The target was Immunity protein 50 from Cohnella.

Target sequence: MAFEWPGYDPPGYGDTRSLLAFMGDDLAGLHGARICNVYSAWDIQAERWCASSPVVFELEDFRLEIGFAGGLRIRLTIDEIQMSASIAGGWFAAAGVRRLPFEWRTDRSELAPYVGRFILGADFLEKNDGGQGILGICIRTDGGTLELVNVASAGGVAVGINPPGYDTAAIKRIIAI

Starting minibinder: DRAERLVERAKKYGVDVKDLLEAIESAMREEGVTIEELLEIAKDKEKFKAFSRKIQEIYEENQ

Folding the sequences together gives this model.
């Protein structure tokens, strides 16, 4: 099931320059930040991780939410996912509490090793073949680099975590932090 | 104000300021926001965050 969350439908960025213009001051806080926890959405019915789920980094002062949208766009937001919404059913209040199809969990094995690490920087992986698009982000930590890459076929969204082999010849790495 | 800082960051990172200003004007038109109201929005972090998302959406659509 594709990821959906109440009240969360941000536009994505297709170009690192515009991303830094809109978010540059917010992103300045990443250098030296400690990763307190890392969340991904569990598809309750399928009993598996939601392939299109954003990854949510709980830092000391804010949460950084990283996902993708179609058309080679990265969704990068701060404190916008109301992760407790599954309890209150806000937009269903008149109909009562109802169970959301996803739950946020911290035990995804690809992400757990980064808990407690400090962010040293971040680089965007931009398409470098005459087109535009942001394919992913690399978060450099004192415990290694975490790569988040959209591994879906054209038009789709699937979050690869440290995915094996992608075509580096067509990718421009832009150091942002 | 926050709108001025957005424009300054656009200059810093090489975003075409004309395209950004057109997106701001379009966002104001779509949301029914006057220049006086924009000045008040730019003073409020959460209101400007919401408005800047609309600006971003229009900017990205025009690319």
């Amino acid at each position: 099931m594709a990821f959906e969350w109440p009240g969360y439908d941000p536009p994505g960025y297709g170009d690192t320059r515009s991303l830094l213009a809109f978010m540059g001051d917010d992103l300045a806080g990443l250098h030296g930040a400690r990763i307190c926890n890392v969340y991904s959405a569990w598809d309750i019915q399928a009993e598996r991780w939601c392939a299109s789920s954003p990854v949510v980094f709980e830092l000391e002062d804010f949460r950084l939410e990283i996902g993708f949208a179609g058309g080679l766009r990265i969704r990068l937001t701060i404190d916008e996912i109301q992760m407790s919404a599954s309890i209150a059913g806000g937009w269903f209040a008149a109909a009562g509490v109802r169970r959301l199809p996803f739950e946020w969990r911290t035990d995804r094995s690809e992400l757990a090793p980064y808990v407690g690490r400090f962010i040293l920087g971040a680089d965007f992986l931009e398409k470098n073949d005459g087109g535009q698009g942001i394919l992913g982000i690399c978060i450099r930590t004192d415990g290694g680099t975490l790569e988040l890459v959209n591994v879906a076929s054209a038009g789709g969204v699937a979050v690869g975590i440290n995915p094996p082999g992608y075509d580096t010849a067509a990718i421009k790495r832009i150091i942002a932090i | 104000d926050r709108a001025e800082r957005l424009v300054e960051r656009a200059k810093k990172y090489g975003v075409d300021v004309k395209d950004l200003l057109e997106a701001i004007e379009s966002a104001m038109r779509e949301e029914g926001v006057t220049i006086e109201e924009l000045l008040e929005i730019a003073k409020d972090k959460e209101k400007f965050k919401a408005f800047s998302r609309k600006i971003q959406e229009i900017y990205e659509e025009n690319q």

All structures and changes in binding described here came from computation, not measurement.

The first candidate was K49R+E60F. Binder Lys49 had hydrogen-bonded to the backbone of target Ile78 and paired with target Glu80, while Glu60 hydrogen-bonded to target Ser18. The pair was predicted to improve binding and became the baseline. Arg49 formed a salt bridge with target Asp26 and rested against Ile78, and Phe60 lay against the target's Tyr13, Ser18 and Phe22. Either the new charge pairing or the added aromatic packing could have been responsible.

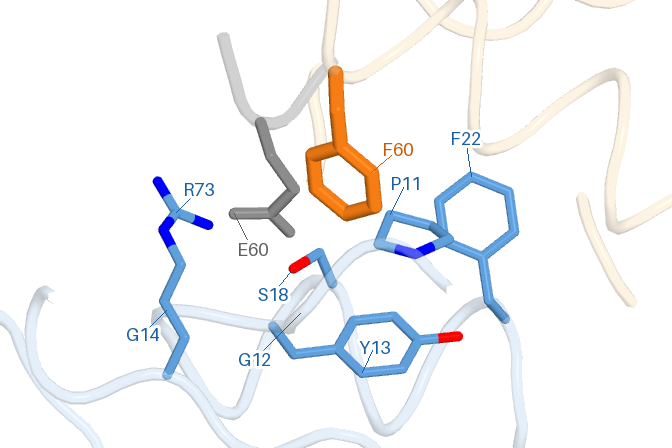
E60F beside target Tyr13, Ser18 and Phe22, with the old side chain gray, the new one orange and target residues blue. Each close-up shows one of several predicted models, with close polar atoms joined by dashes; some don't hold up in repeat predictions, and the text doesn't count them.

In R9N+E22K+Q56F, binder Arg9 had bridged to target Asp25 and hydrogen-bonded to the backbone of Ala21. Binder Gln56 had met target Tyr13 and Phe22, and binder Glu22 had no steady contact. Predicted binding was impaired, so the baseline stood. Asn9 offered Asp25 only a neutral hydrogen bond. Phe56 spread across target Pro11, Gly12, Tyr13 and Phe22, but Phe60 lost its place on that patch, suggesting that the two rings competed.

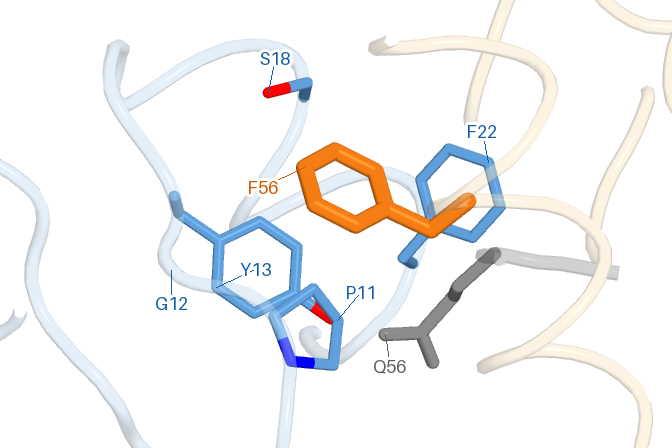
Q56F with target Pro11, Gly12, Tyr13 and Phe22.

V15I+I55E+Y59I altered binder Val15, a loop residue against target Arg17 and Ser18, and Ile55 and Tyr59, both against target Phe22. It was predicted to impair binding severely and was discarded. No reliable bound arrangement emerged, though a carboxylate beside Phe22 would plausibly be costly to bury.

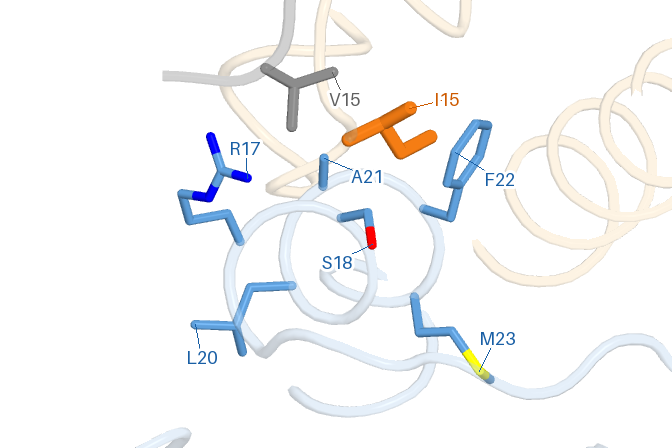
V15I, superimposed on the baseline pose, near target Arg17 and Ser18.

R53H+Q56E replaced binder Arg53, which lay on target Pro11 and paired with Glu80, along with Gln56, the hydrogen-bond partner of target Tyr13. A large predicted impairment ruled it out. Glu56 kept glutamine's contacts, whereas His53 left Pro11 and made only a hydrogen bond and packing contact with Glu80. The missing salt bridge and added negative charge probably suited this acidic surface poorly.

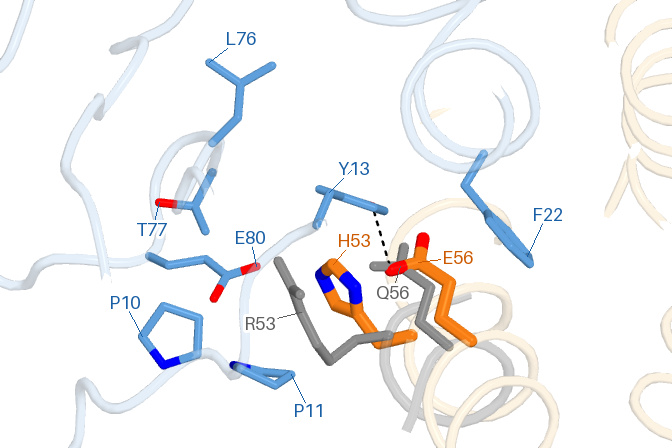
R53H and Q56E among target Pro11, Tyr13, Phe22 and Glu80.

L6V+S52K changed two binder neighbors of target Phe22: Leu6 pressed against it and Ser52 grazed it. Binding was predicted to be greatly impaired, and the baseline was retained. Lys52 reached the Phe22 backbone and target Asp26, but the shorter Val6 no longer met Phe22, and neither did Phe60. Thinner nonpolar packing may have outweighed the polar gains.

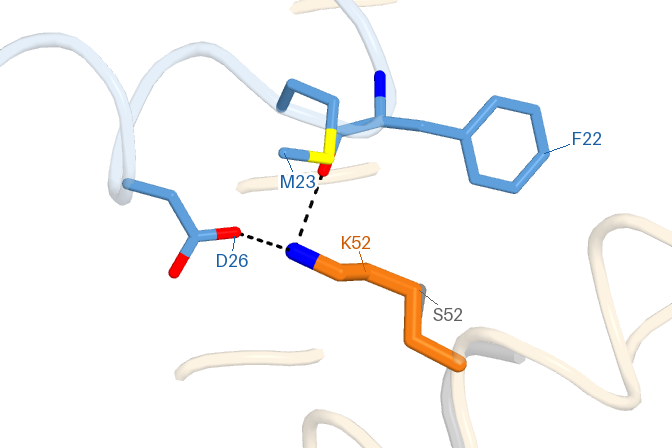
S52K with target Phe22, Met23 and Asp26.

S52K+R53H again replaced the lightly engaged Ser52, now together with Arg53, the partner of target Glu80. This too was predicted to impair binding strongly and was dropped. Lys52 made the same contacts as before, while the Glu80 salt bridge gave way to a hydrogen bond and Phe60 left target Phe22. A bridge to Asp26 apparently could not offset those losses.

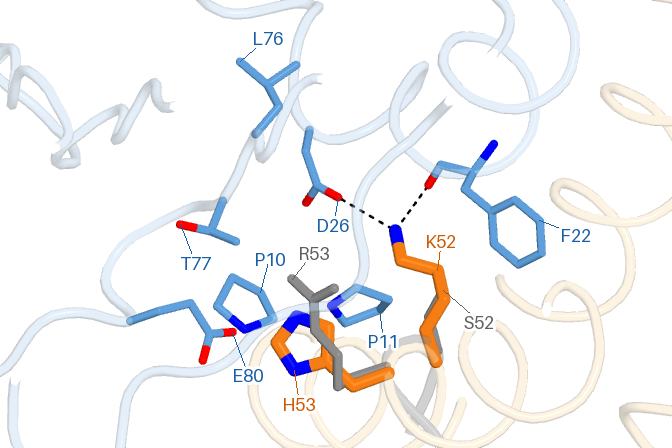
R53H and S52K near target Pro11, Phe22, Asp26 and Glu80.

In Y13E+V15Y, binder Tyr13 had rested on target Arg17 and Leu20, and Val15 on Arg17 and Ser18. The model predicted a severe impairment, and neither substitution was kept. The placement was too uncertain to read contacts, but glutamate lacks a ring to cover Leu20, and tyrosine may have been too bulky for valine's site.

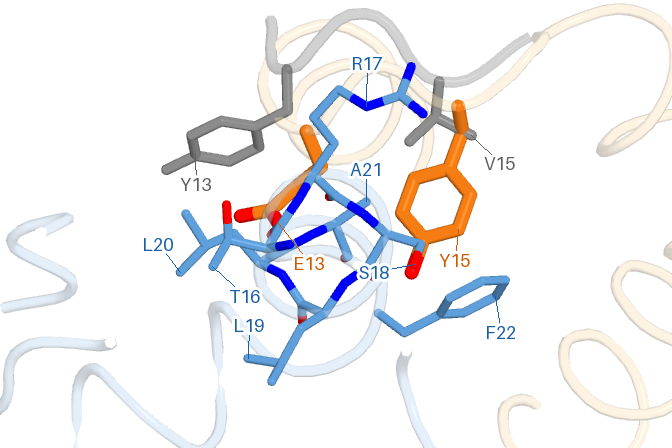
Y13E and V15Y, overlaid on the baseline pose, by target Arg17, Ser18 and Leu20.

L6Y+G14S+I55V involved binder Leu6 and Ile55, both on target Phe22, and loop residue Gly14, which brushed target Arg17. It was set aside with predicted binding heavily impaired. Without a dependable complex, disturbed packing around Phe22 could not be distinguished from strain in a loop deprived of glycine.

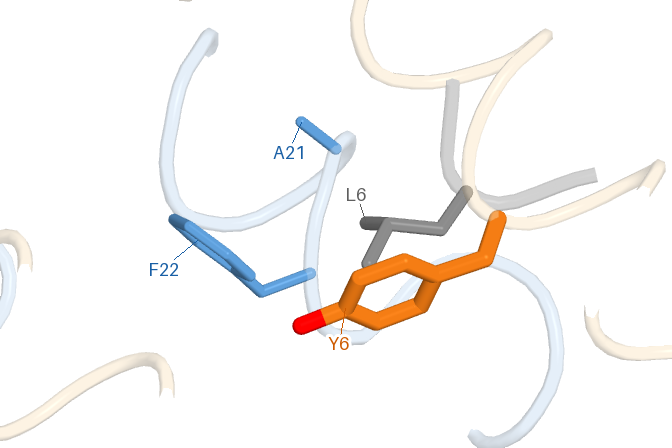
L6Y beside target Ala21 and Phe22.

R9K+R49L+Y59S substituted the binder arginines paired with target Asp25 and Asp26, plus Tyr59 on target Phe22. The predicted impairment was large, and the baseline held. No trustworthy pose was found. Leucine cannot form a salt bridge and serine offers little nonpolar surface, so lysine's fitness at position 9 remained unclear.

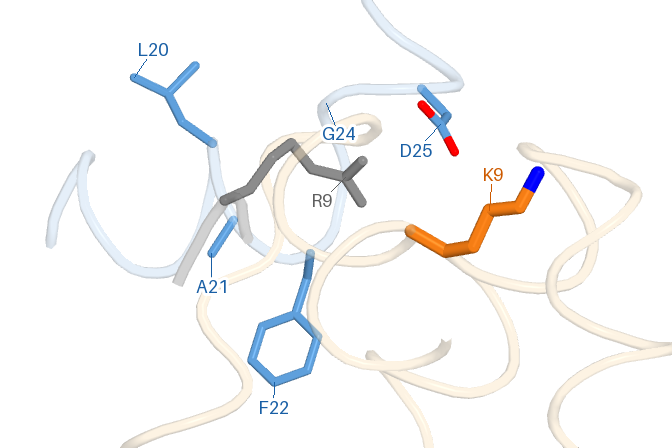
R9K, placed on the baseline pose, near target Ala21, Gly24 and Asp25.

K45M+R53N exchanged binder Lys45, at the fringe of target Asp26, and Arg53, against target Pro11 and Glu80. Predicted binding was sharply impaired, and the candidate was rejected. Met45 stayed peripheral, and Asn53 retained only a hydrogen bond to Glu80. Like the histidine results, this suggested a need for a long cationic side chain at 53, although charge was also lost at 45.

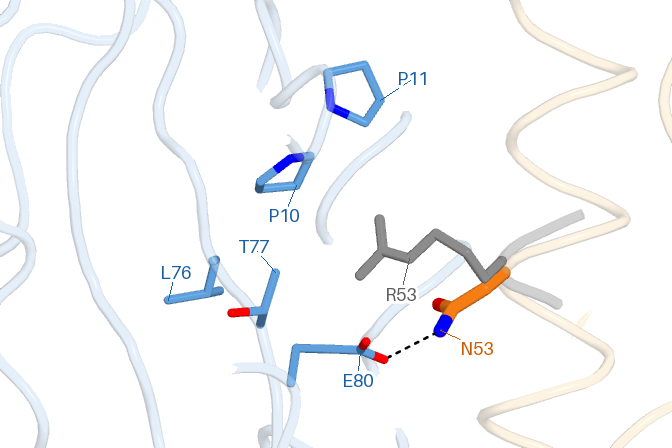
R53N with target Pro11 and Glu80.

R9Y+K45F+Q56L changed binder Arg9 by target Asp25, Lys45 near Asp26, and Gln56 against target Tyr13 and Phe22. The combination was predicted to impair binding greatly and went no further. Its pose was unresolved, but removing positive charge beside both aspartates was a plausible cause.

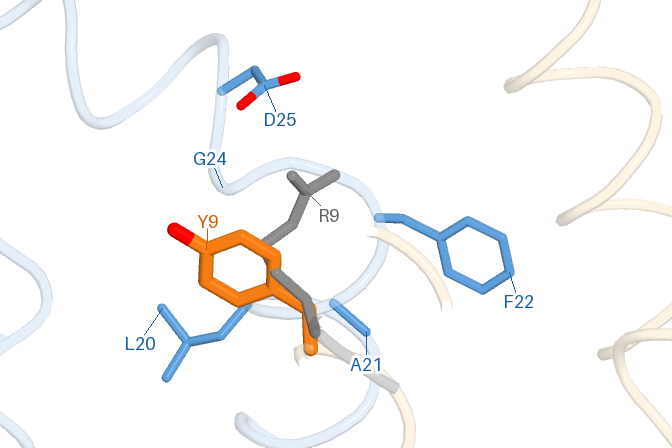
R9Y, superimposed on the baseline pose, beside target Ala21 and Asp25.

In Y13E+L20G+I55F, binder Tyr13 had covered target Arg17 and Leu20, while binder Leu20 and Ile55 touched target Phe22. A severe predicted impairment left the baseline in place. No credible complex formed in the model. Besides the loss of the tyrosine ring, glycine may have destabilized the binder's second helix.

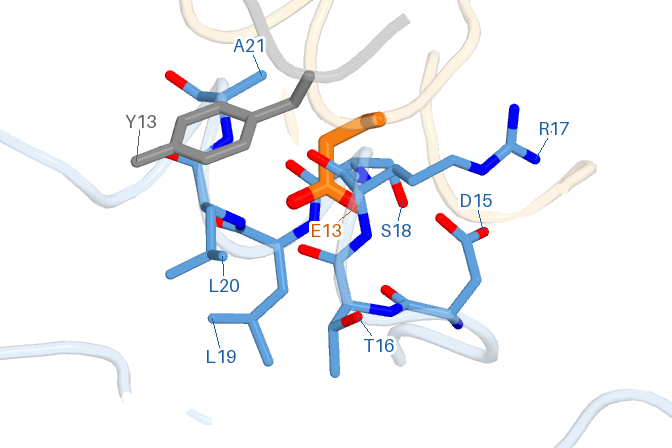
Y13E, overlaid on the baseline pose, near target Arg17, Leu20 and Ala21.

L6V+R9N+R49I replaced binder Leu6, on target Phe22, and the arginines facing target Asp25 and Asp26. Binding was predicted to be drastically impaired, so nothing was carried forward. The arrangement was again uncertain, and neither asparagine nor isoleucine could have supplied the charge that those aspartates had paired with.

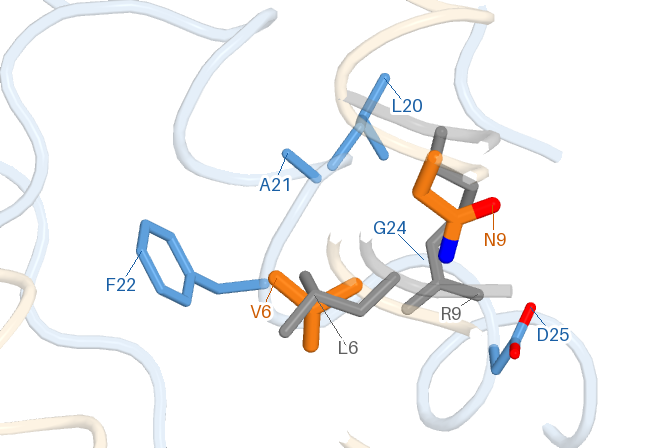
R9N and L6V with target Ala21, Phe22 and Asp25.

Y13F+V33I+F60R altered binder Tyr13, on target Arg17 and Leu20, Val33, which had no steady contact, and Phe60, on target Tyr13, Ser18 and Phe22. It was predicted to impair binding and was not adopted. Phe13 preserved tyrosine's contacts and Ile33 stayed clear of the target. Arg60 left the aromatic patch and approached target Arg73, making lost packing and like-charge repulsion the likeliest explanation.

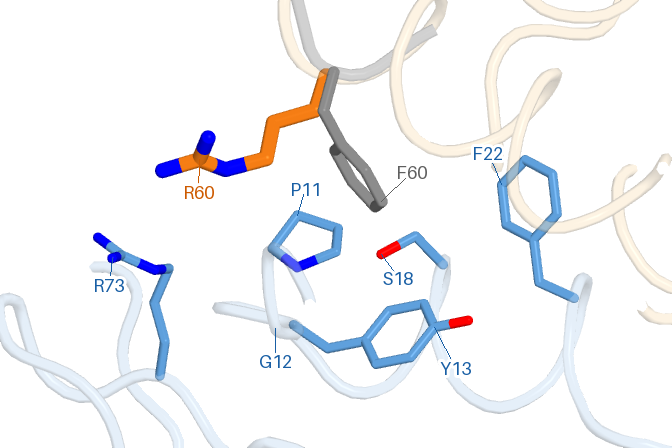
F60R among target Tyr13, Ser18, Phe22 and Arg73.

S52K+Q56V+E57R changed three residues of the binder's fourth helix. Ser52 had skimmed target Phe22, Gln56 had met target Tyr13 and Phe22, and Glu57 had no steady partner. The trio was predicted to improve binding and became the new baseline. Lys52 bonded to the Phe22 backbone and paired with target Asp26, Val56 nestled against target Pro11, Tyr13 and Phe22, and Arg57 only brushed Pro11. Unlike in the earlier Lys52 candidates, Leu6 and Arg53 were both present and Phe60 stayed on Phe22. Compact nonpolar packing and added positive charge may both have helped.

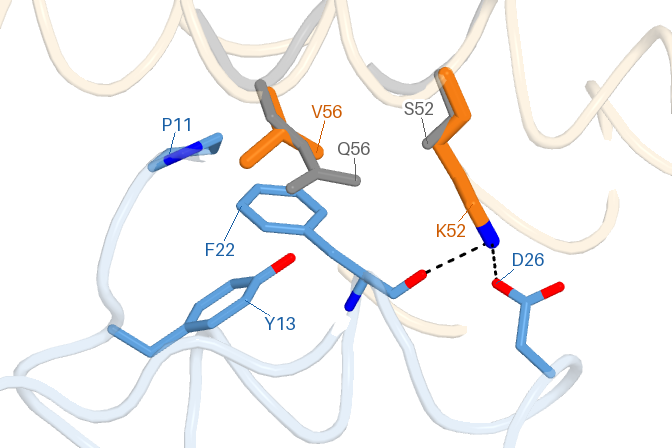
Q56V and S52K with target Pro11, Tyr13, Phe22 and Asp26.

L6V+V56E replaced binder Leu6, on target Phe22, and Val56, on target Pro11, Tyr13 and Phe22. Predicted binding was impaired, and both substitutions were discarded. Val6 still reached Phe22 this time. Glu56 hydrogen-bonded to target Tyr13 but lost Pro11, and its charge was probably ill suited to so nonpolar a site.

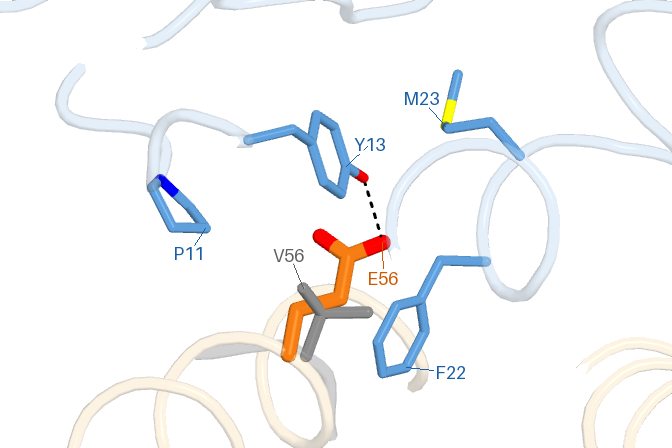
V56E beside target Pro11, Tyr13 and Phe22.

The best design therefore carried K49R+S52K+Q56V+E57R+E60F. It was predicted to improve binding greatly over the start, with a confidently modelled interface.

Final sequence: DRAERLVERAKKYGVDVKDLLEAIESAMREEGVTIEELLEIAKDKEKFRAFKRKIVRIYFENQ

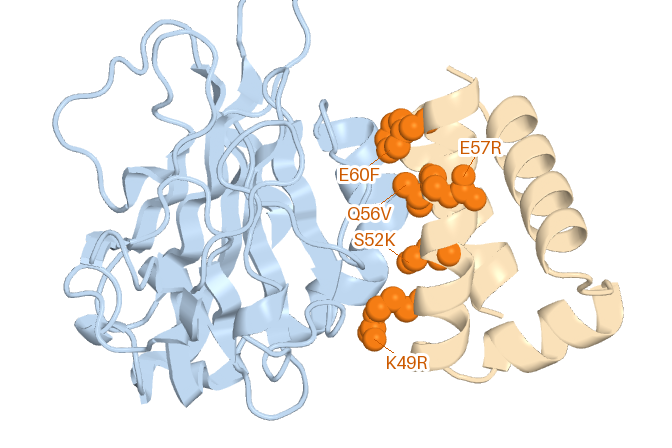
The final complex, with the target pale blue, the binder pale orange and side chains that differ from the start as orange spheres.

The predictions favored a nonpolar cluster around target Phe22, supplied by binder Leu6, Val15, Val56, Tyr59 and Phe60. Compact valine at 56 and an aromatic ring at 60 also covered target Tyr13, while the binder's own ring at 13 lay on target Arg17, Leu20 and Ala21. Around this center they favored long cationic side chains: binder Arg5 and Arg9 for target Asp25, Arg49 and Lys52 for Asp26, and Arg53 for Glu80.

They disfavored glutamate at binder positions 13, 55 and 56, shorter neutral residues at 9 and 53, aliphatic residues at 49, valine at 6, and arginine at 60 near target Arg73. Because substitutions always came in combination, these preferences remained inferences from recurring patterns and modelled contacts.